User: The target is an HTH hxlR-type domain-containing protein from Streptomycetaceae.

Target sequence: MEVISGKWKVLVLWALRDQARRFGDLRRQVPGVSEKVLIQQLRELEADGIVLRETYDEAPLRVEYSLTEDGLALELALRPLGAWGRGRLPVQASDAS

Starting minibinder: MSDSDEELIEEIIEAYKIFAKPSEYFKEYIKEKAKKGASLEEVKKLLRIKKILKEIFEEFVYSLLEEFEN

The predicted pose of the binder on its target:
């Protein structure tokens, strides 16, 4: 039986939807994820051709993650599901404003 | 059958309706890639990505069932 662990992938895709991000920035955009889990999720997404890891030959070396064309297509396909799920979840009290 | 069970079933049905469009969109995306000459390896990766989309959807549905059980 396969364990479905897509919640971190959805959050990663969302965080990368409109810009490349360094690992530390990406981790801040995915609250609650451990460093070990985020590294593993990014490896899987890269292997599946969803995320691109780019290394810029600078001093110091800069590494960024972004969505591939296929990754963006997947993220766009998931947006209606995210909107539907957001409507089903409790809204924070401050939304009364 | 109770009213709360009926509401859950209706929500699950609505979730499947919402999922149909994203699934069809990605199917069309794969077809366009194949028309442009995607290799077999590329098509296999796209089919895996489509499977990931389905798994994410099923995870959401399963979460709804767990909430109603509690």

All structures and binding effects here are computed, and none has been checked by experiment. What does A15V do in the binder's first helix?

Expert: Computed binding stays about the same. A15 rests against the target's W84, and valine keeps that contact without finding another. The extra bulk seems tolerated but brings no benefit, so the starting design stays.

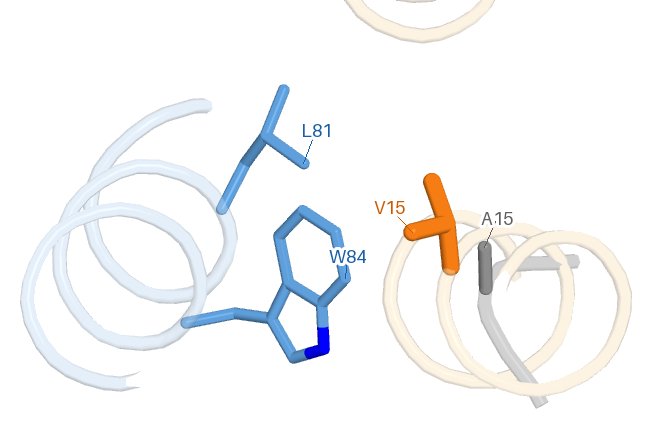
A15V near target L81 and W84, with the old side chain in gray, the new one in orange and target residues in blue. Each close-up shows one of several predicted models, with close polar atoms joined by dashes; a bond that most other predictions lack is treated as absent in the text.

User: What about E11L with Y25L, in the same helix?

Expert: The modelled interaction gets stronger, and this variant becomes the best design so far. E11 had a salt bridge with target R88, and Y25 lay against target A73 and A77. Neither leucine touches the target consistently, so the contacts don't explain the gain. Leucine favors helices, which might help, but neither swap can be credited separately.

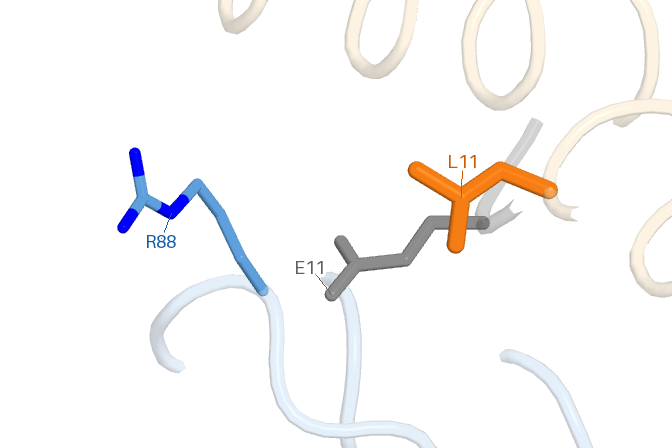
E11L shown with target R88.

User: With those leucines in place, what happens with L46H in the second helix?

Expert: Computed binding goes down, so L46 stays. The leucine sits against target D70, whereas with histidine the binder has no reliably predicted placement. A nonpolar side chain may fit here better than a polar ring, even beside an acidic residue.

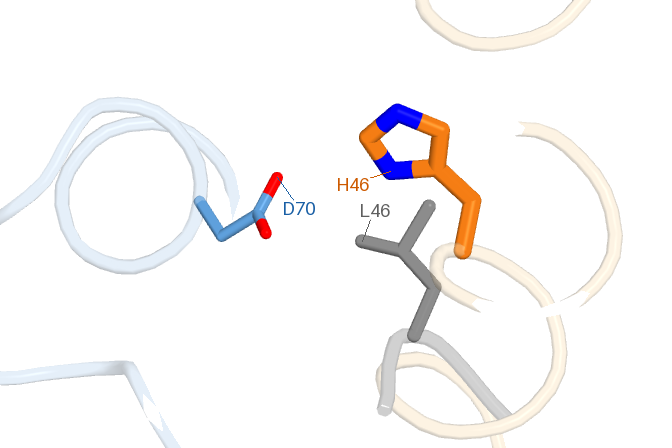
L46H beside target D70.

User: And F26V together with L46M?

Expert: The modelled interaction gets much weaker, and both swaps are dropped. Binder F26 covered target A73 and L74, while L46 met target D70. The variant's position on the target is too uncertain to read new contacts. Valine is much smaller than phenylalanine and methionine is more flexible than leucine, so either could loosen the fit.

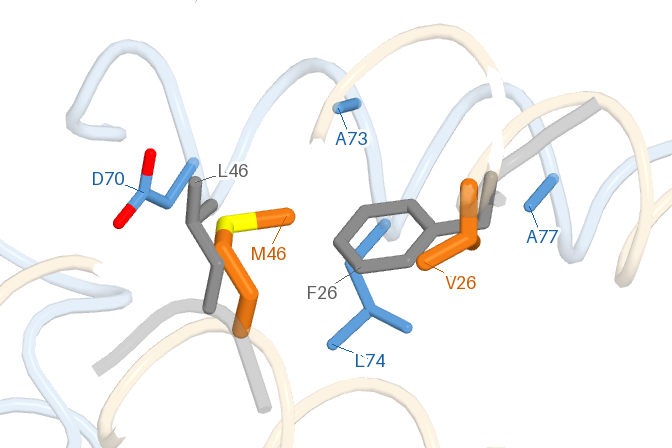
F26V and L46M with target D70, A73, L74 and A77.

User: How does P22S fare in the first helix?

Expert: Computed binding goes up sharply, making this the best design so far. Proline merely leaned on target A77, while serine hydrogen-bonds to its backbone. Nearby, binder I18, K21 and L25 gain contacts with target L81, P80 and A77, respectively. Proline lacks the backbone NH that a regular helix needs, so replacing it may both add a bond and let this stretch settle against the target.

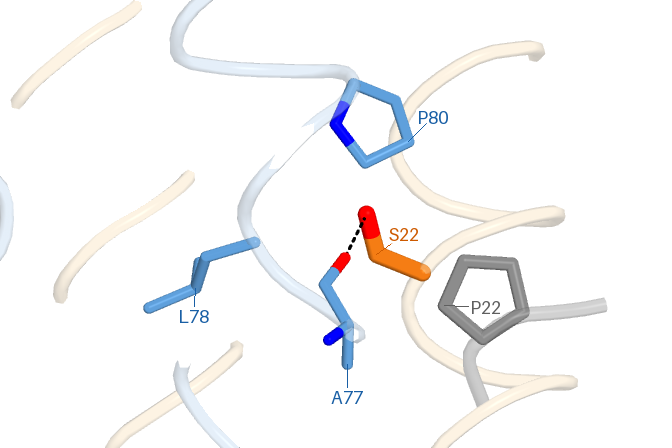
P22S near target A77, L78 and P80.

User: From that design, what do S22T and F26M do?

Expert: They make the modelled interaction far weaker, so neither is kept. Threonine touches target A77 and P80 but lacks serine's hydrogen bond to the A77 backbone. F26 spanned target A73, L74 and A77, whereas methionine reaches only L74. Binder K21 also leaves target P80. The missing bond and the reduced nonpolar coverage are both plausible causes.

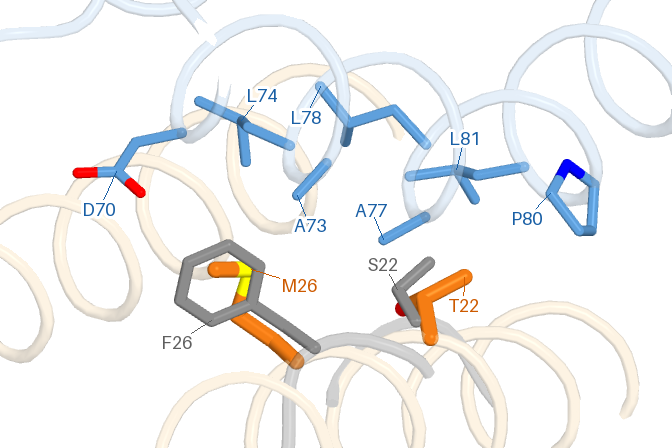
S22T and F26M with target residues including A73, L74, A77 and P80.

User: What if L25Y is paired with I49V?

Expert: Computed binding drops, and the best design so far is unchanged. Tyrosine keeps leucine's contact with target A77 and adds L76. In the second helix, the shorter valine holds target I50 and L74 but loses D70. Binder S22 gains packing against target A77, while K21 and R48 lose packing against target P80 and D48. Those losses may outweigh the additions, though the two swaps can't be separated.

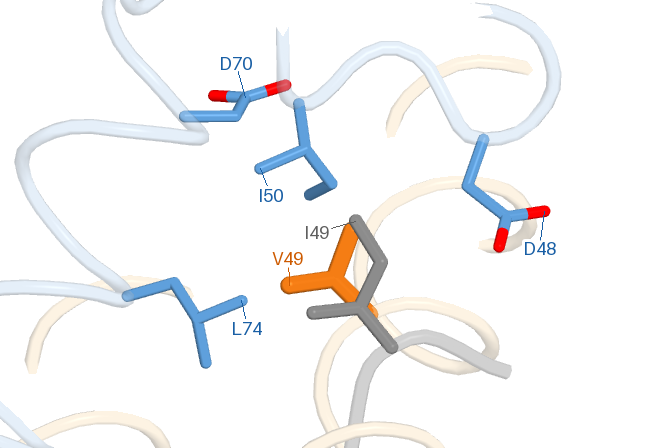
I49V among target D48, I50, D70 and L74.

User: How about F26H and I56K, one in each helix?

Expert: The modelled interaction weakens greatly, and the pair is set aside. F26 lay over target A73, L74 and A77, and I56 against target G6 and L78. The variant yields no trustworthy arrangement of the complex. Both swaps put polar groups on nonpolar surfaces, and burying lysine's charge could be especially costly.

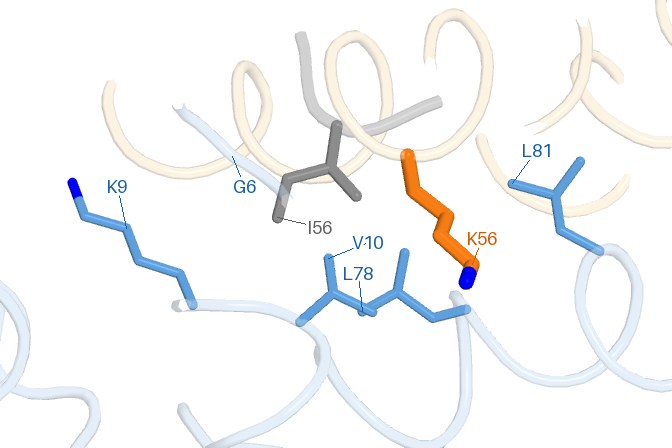
I56K with target G6, K9, V10, L78 and L81.

User: What comes of L25F with I52P?

Expert: Computed binding falls steeply, so both are discarded. Phenylalanine adds target L76 to leucine's A77 contact, and proline still touches target D48, as isoleucine did. Binder Y29 gains a hydrogen bond to the target's E69 backbone, but F26 loses target A73 and L74, and K21 loses P80. Proline may distort the second helix, or the new ring may displace F26.

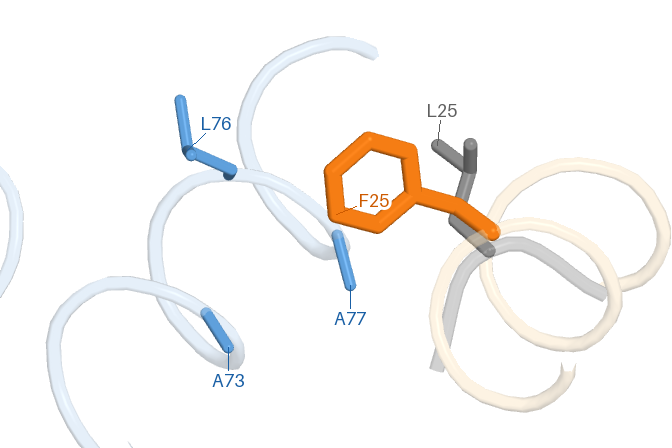
L25F beside target A73, L76 and A77.

User: And L11N combined with F26L?

Expert: This variant's modelled interaction is much weaker, and it isn't carried forward. Position 11 only grazes target W84 with either side chain. At 26, firm packing on target A73, L74 and A77 dwindles to glancing contact with L74 and A77, and binder L46 loses target D70. That points toward the missing ring, although asparagine could also destabilize the helix.

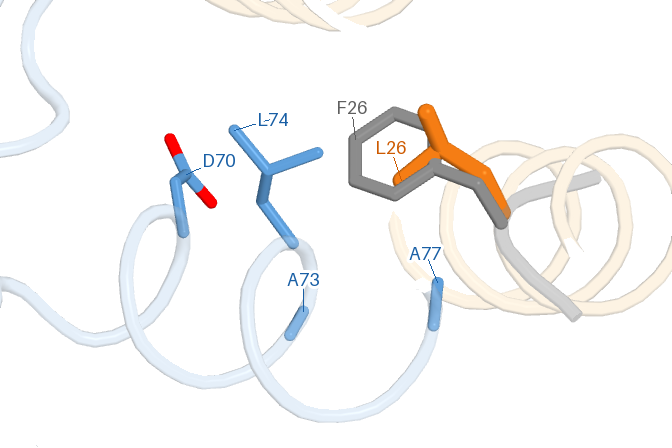
F26L with target D70, A73, L74 and A77.

User: What do the conservative swaps L25I and E59D give?

Expert: Computed binding is essentially level, so L25 and E59 stay. Isoleucine touches target A77 just as leucine does. In the second helix, aspartate keeps glutamate's hydrogen bond to the target's G6 backbone, gives up the bond to S5 and the packing on G6, and meets V3. Binder R48 also loses packing on target D48. The interface seems to absorb these small rearrangements.

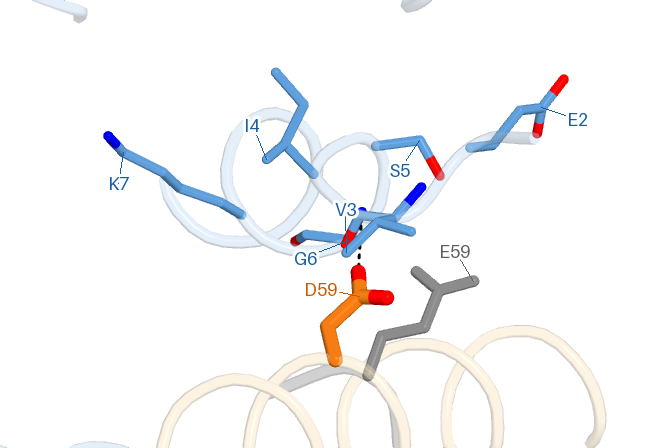
E59D beside the target stretch from E2 to K7.

User: What does Y29N do in the first helix?

Expert: The modelled interaction becomes far weaker, so tyrosine is retained. Y29 lies against target E69, D70 and A73 and hydrogen-bonds to D70, including its backbone. With asparagine, the prediction can't place the binder with confidence. Asparagine can form hydrogen bonds too, but probably lacks the reach and broad ring surface this site needs.

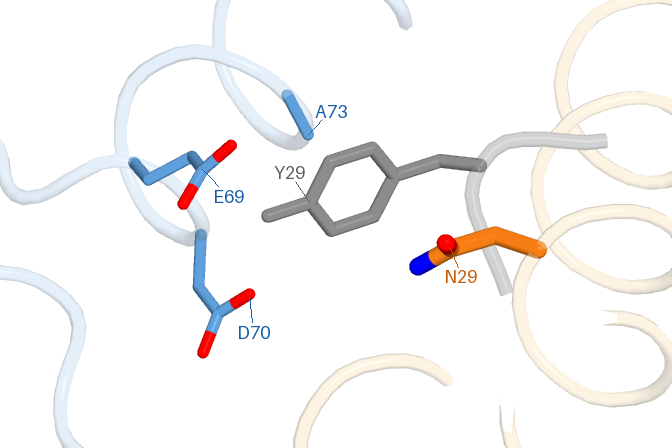
Y29N with target E69, D70 and A73.

User: How do the neighboring swaps I52M and L53Y turn out?

Expert: Computed binding goes down a long way, and neither is adopted. Methionine adds target I50 to isoleucine's D48 contact, and tyrosine extends from leucine's partner, target L74, to A77 and L78. However, binder K21, L25 and R48 lose their packing on target P80, A77 and D48. The larger side chains may prop the surfaces apart, gaining contact locally at the expense of the overall fit.

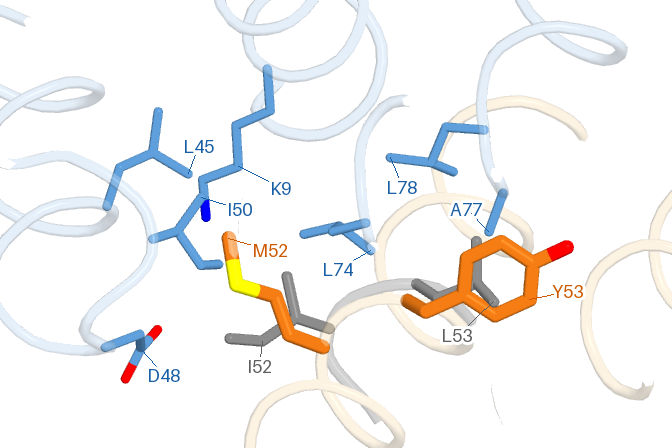
I52M and L53Y with target residues including D48, I50, L74, A77 and L78.

User: What about F19Y with L53I?

Expert: The modelled interaction strengthens, and this is now the best design so far. F19 had no consistent target contact, and tyrosine only brushes target L81. Isoleucine keeps leucine's contact with target L74 and adds L78. Binder K45 forms a salt bridge with target D70, while R48 loses its bridge and packing with target D48. Isoleucine's branching may suit the target's leucines, but its share of the gain is unknown.

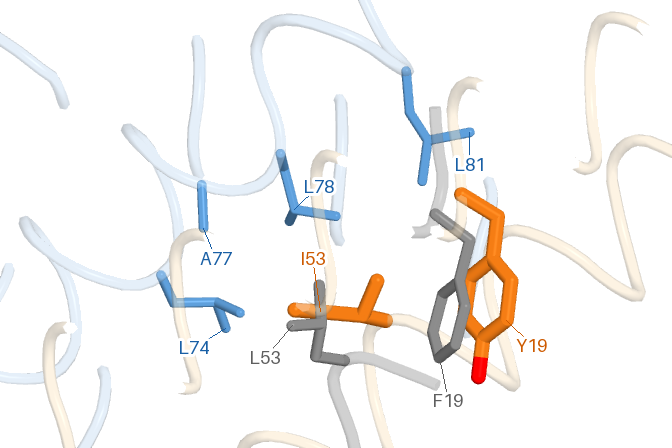
F19Y and L53I with target L74, A77, L78 and L81.

User: Building on that pair, what happens with E14V and E67S?

Expert: There is little change in computed binding, so the glutamates remain. Valine still touches target W84 but cannot make E14's hydrogen bond to it. E67 only skimmed target L89, and serine has no lasting contact. The bridge from binder K45 to target D70 also disappears, suggesting that neither it nor E14's bond is essential.

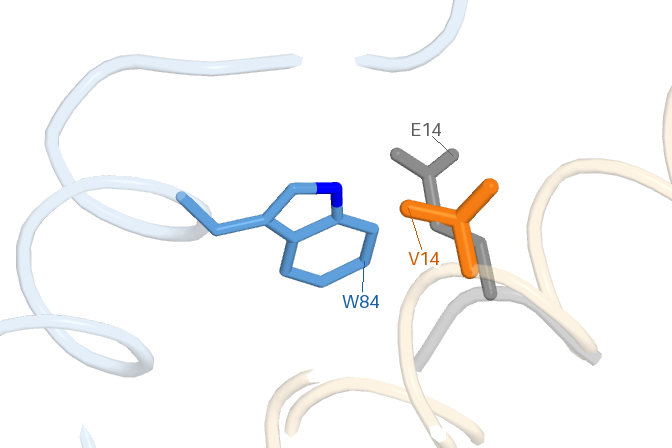
E14V next to target W84.

User: And I18A, in the first helix?

Expert: Computed binding goes up, and the variant takes over as the best design so far. Isoleucine touched target P80, L81 and W84, and alanine keeps P80 and L81. The binder's L11 backbone now hydrogen-bonds to target W84, S22 bonds to the target's L81 backbone, and F57 packs against L81. Binder E14 loses packing on target W84, and E59 on I4 and G6. A smaller side chain may let the helix sit closer, to its neighbors' benefit.

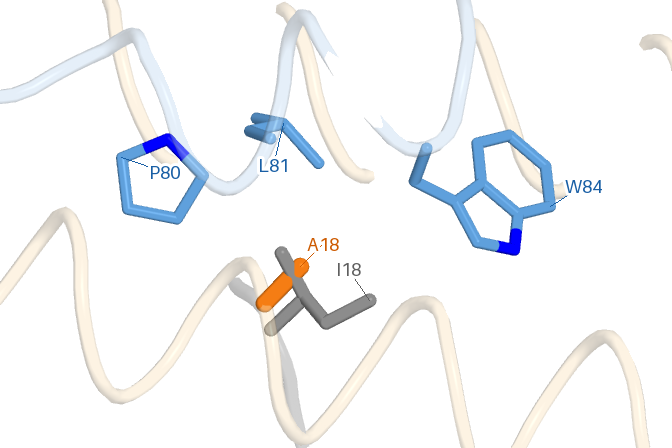
I18A with target P80, L81 and W84.

User: With A18 in place, what does F26E do?

Expert: The modelled interaction gets weaker, so F26 stays. Its ring covered target A73, L74 and A77, while glutamate only just reaches A77. Binder Y19 and S22 gain packing on target L81, and I56 loses it. This swap isolates position 26, and suggests that a charged chain is a poor substitute for a broad nonpolar ring on this patch.

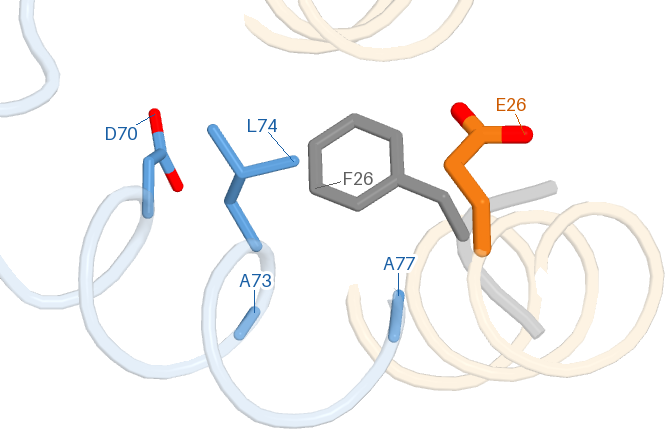
F26E with target D70, A73, L74 and A77.

User: What is the effect of F60Y in the second helix?

Expert: Computed binding holds roughly steady, and phenylalanine is kept. Both rings rest on target L81, W84 and G85. Tyrosine trades target K7 for L89, and binder E59 loses its hydrogen bond to target S5. The shared ring probably does the main work, with no net benefit from the hydroxyl.

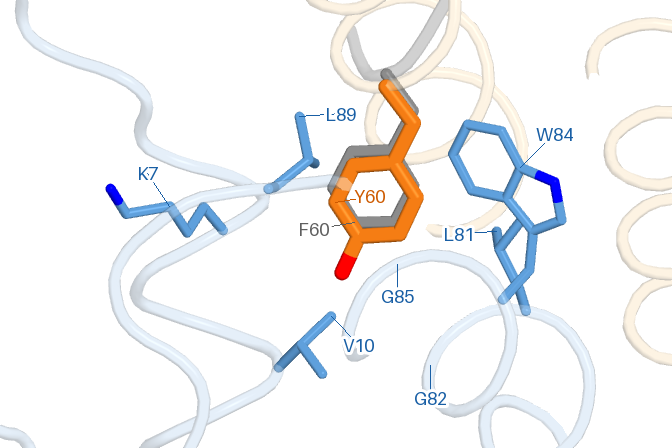
F60Y among target residues including K7, L81, W84, G85 and L89.

User: Which design is best overall, and what does this target want from a binder?

Expert: The best carries E11L, I18A, F19Y, P22S, Y25L and L53I. Its predicted binding is far stronger than the starting design's, and its interface is modelled with confidence.

Final sequence: MSDSDEELIELIIEAYKAYAKSSELFKEYIKEKAKKGASLEEVKKLLRIKKIIKEIFEEFVYSLLEEFEN

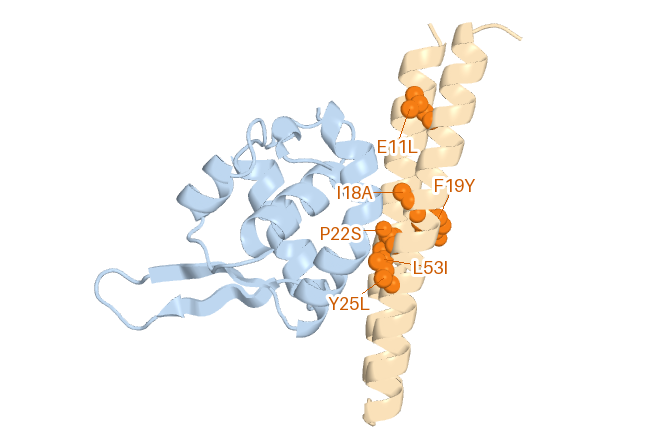
The final complex, with the target in pale blue, the binder in pale orange and side chains that differ from the start as orange spheres.

The predictions favor two helices covering the largely nonpolar target surface from A73 to W84. In the binder's first helix, they favor small residues near target A77, P80 and L81: alanine at 18, and at 22 a serine that bonds to the target's backbone. Further along, they favor rings, with F26 over target A73, L74 and A77, and Y29 both packing against and bonding to target D70. Every variant replacing F26 loses predicted binding, though only F26E changes it alone.

In the second helix, they favor nonpolar side chains: L46 against target D70, I49 against I50 and L74, I53 against L74 and L78, and I56 against G6, V10, L78 and L81. Position 60 accepts either phenylalanine or tyrosine over target L81, W84 and G85. Much of this helix's role is inferred from contacts and paired swaps.

The predictions disfavor proline at 22, a charge at 26, asparagine at 29 and histidine at 46. Paired swaps also caution against proline at 52, lysine at 56 and aromatic rings at 25 or 53. Individual salt bridges appear dispensable, and extra bulk is best avoided wherever it costs neighboring residues their fit.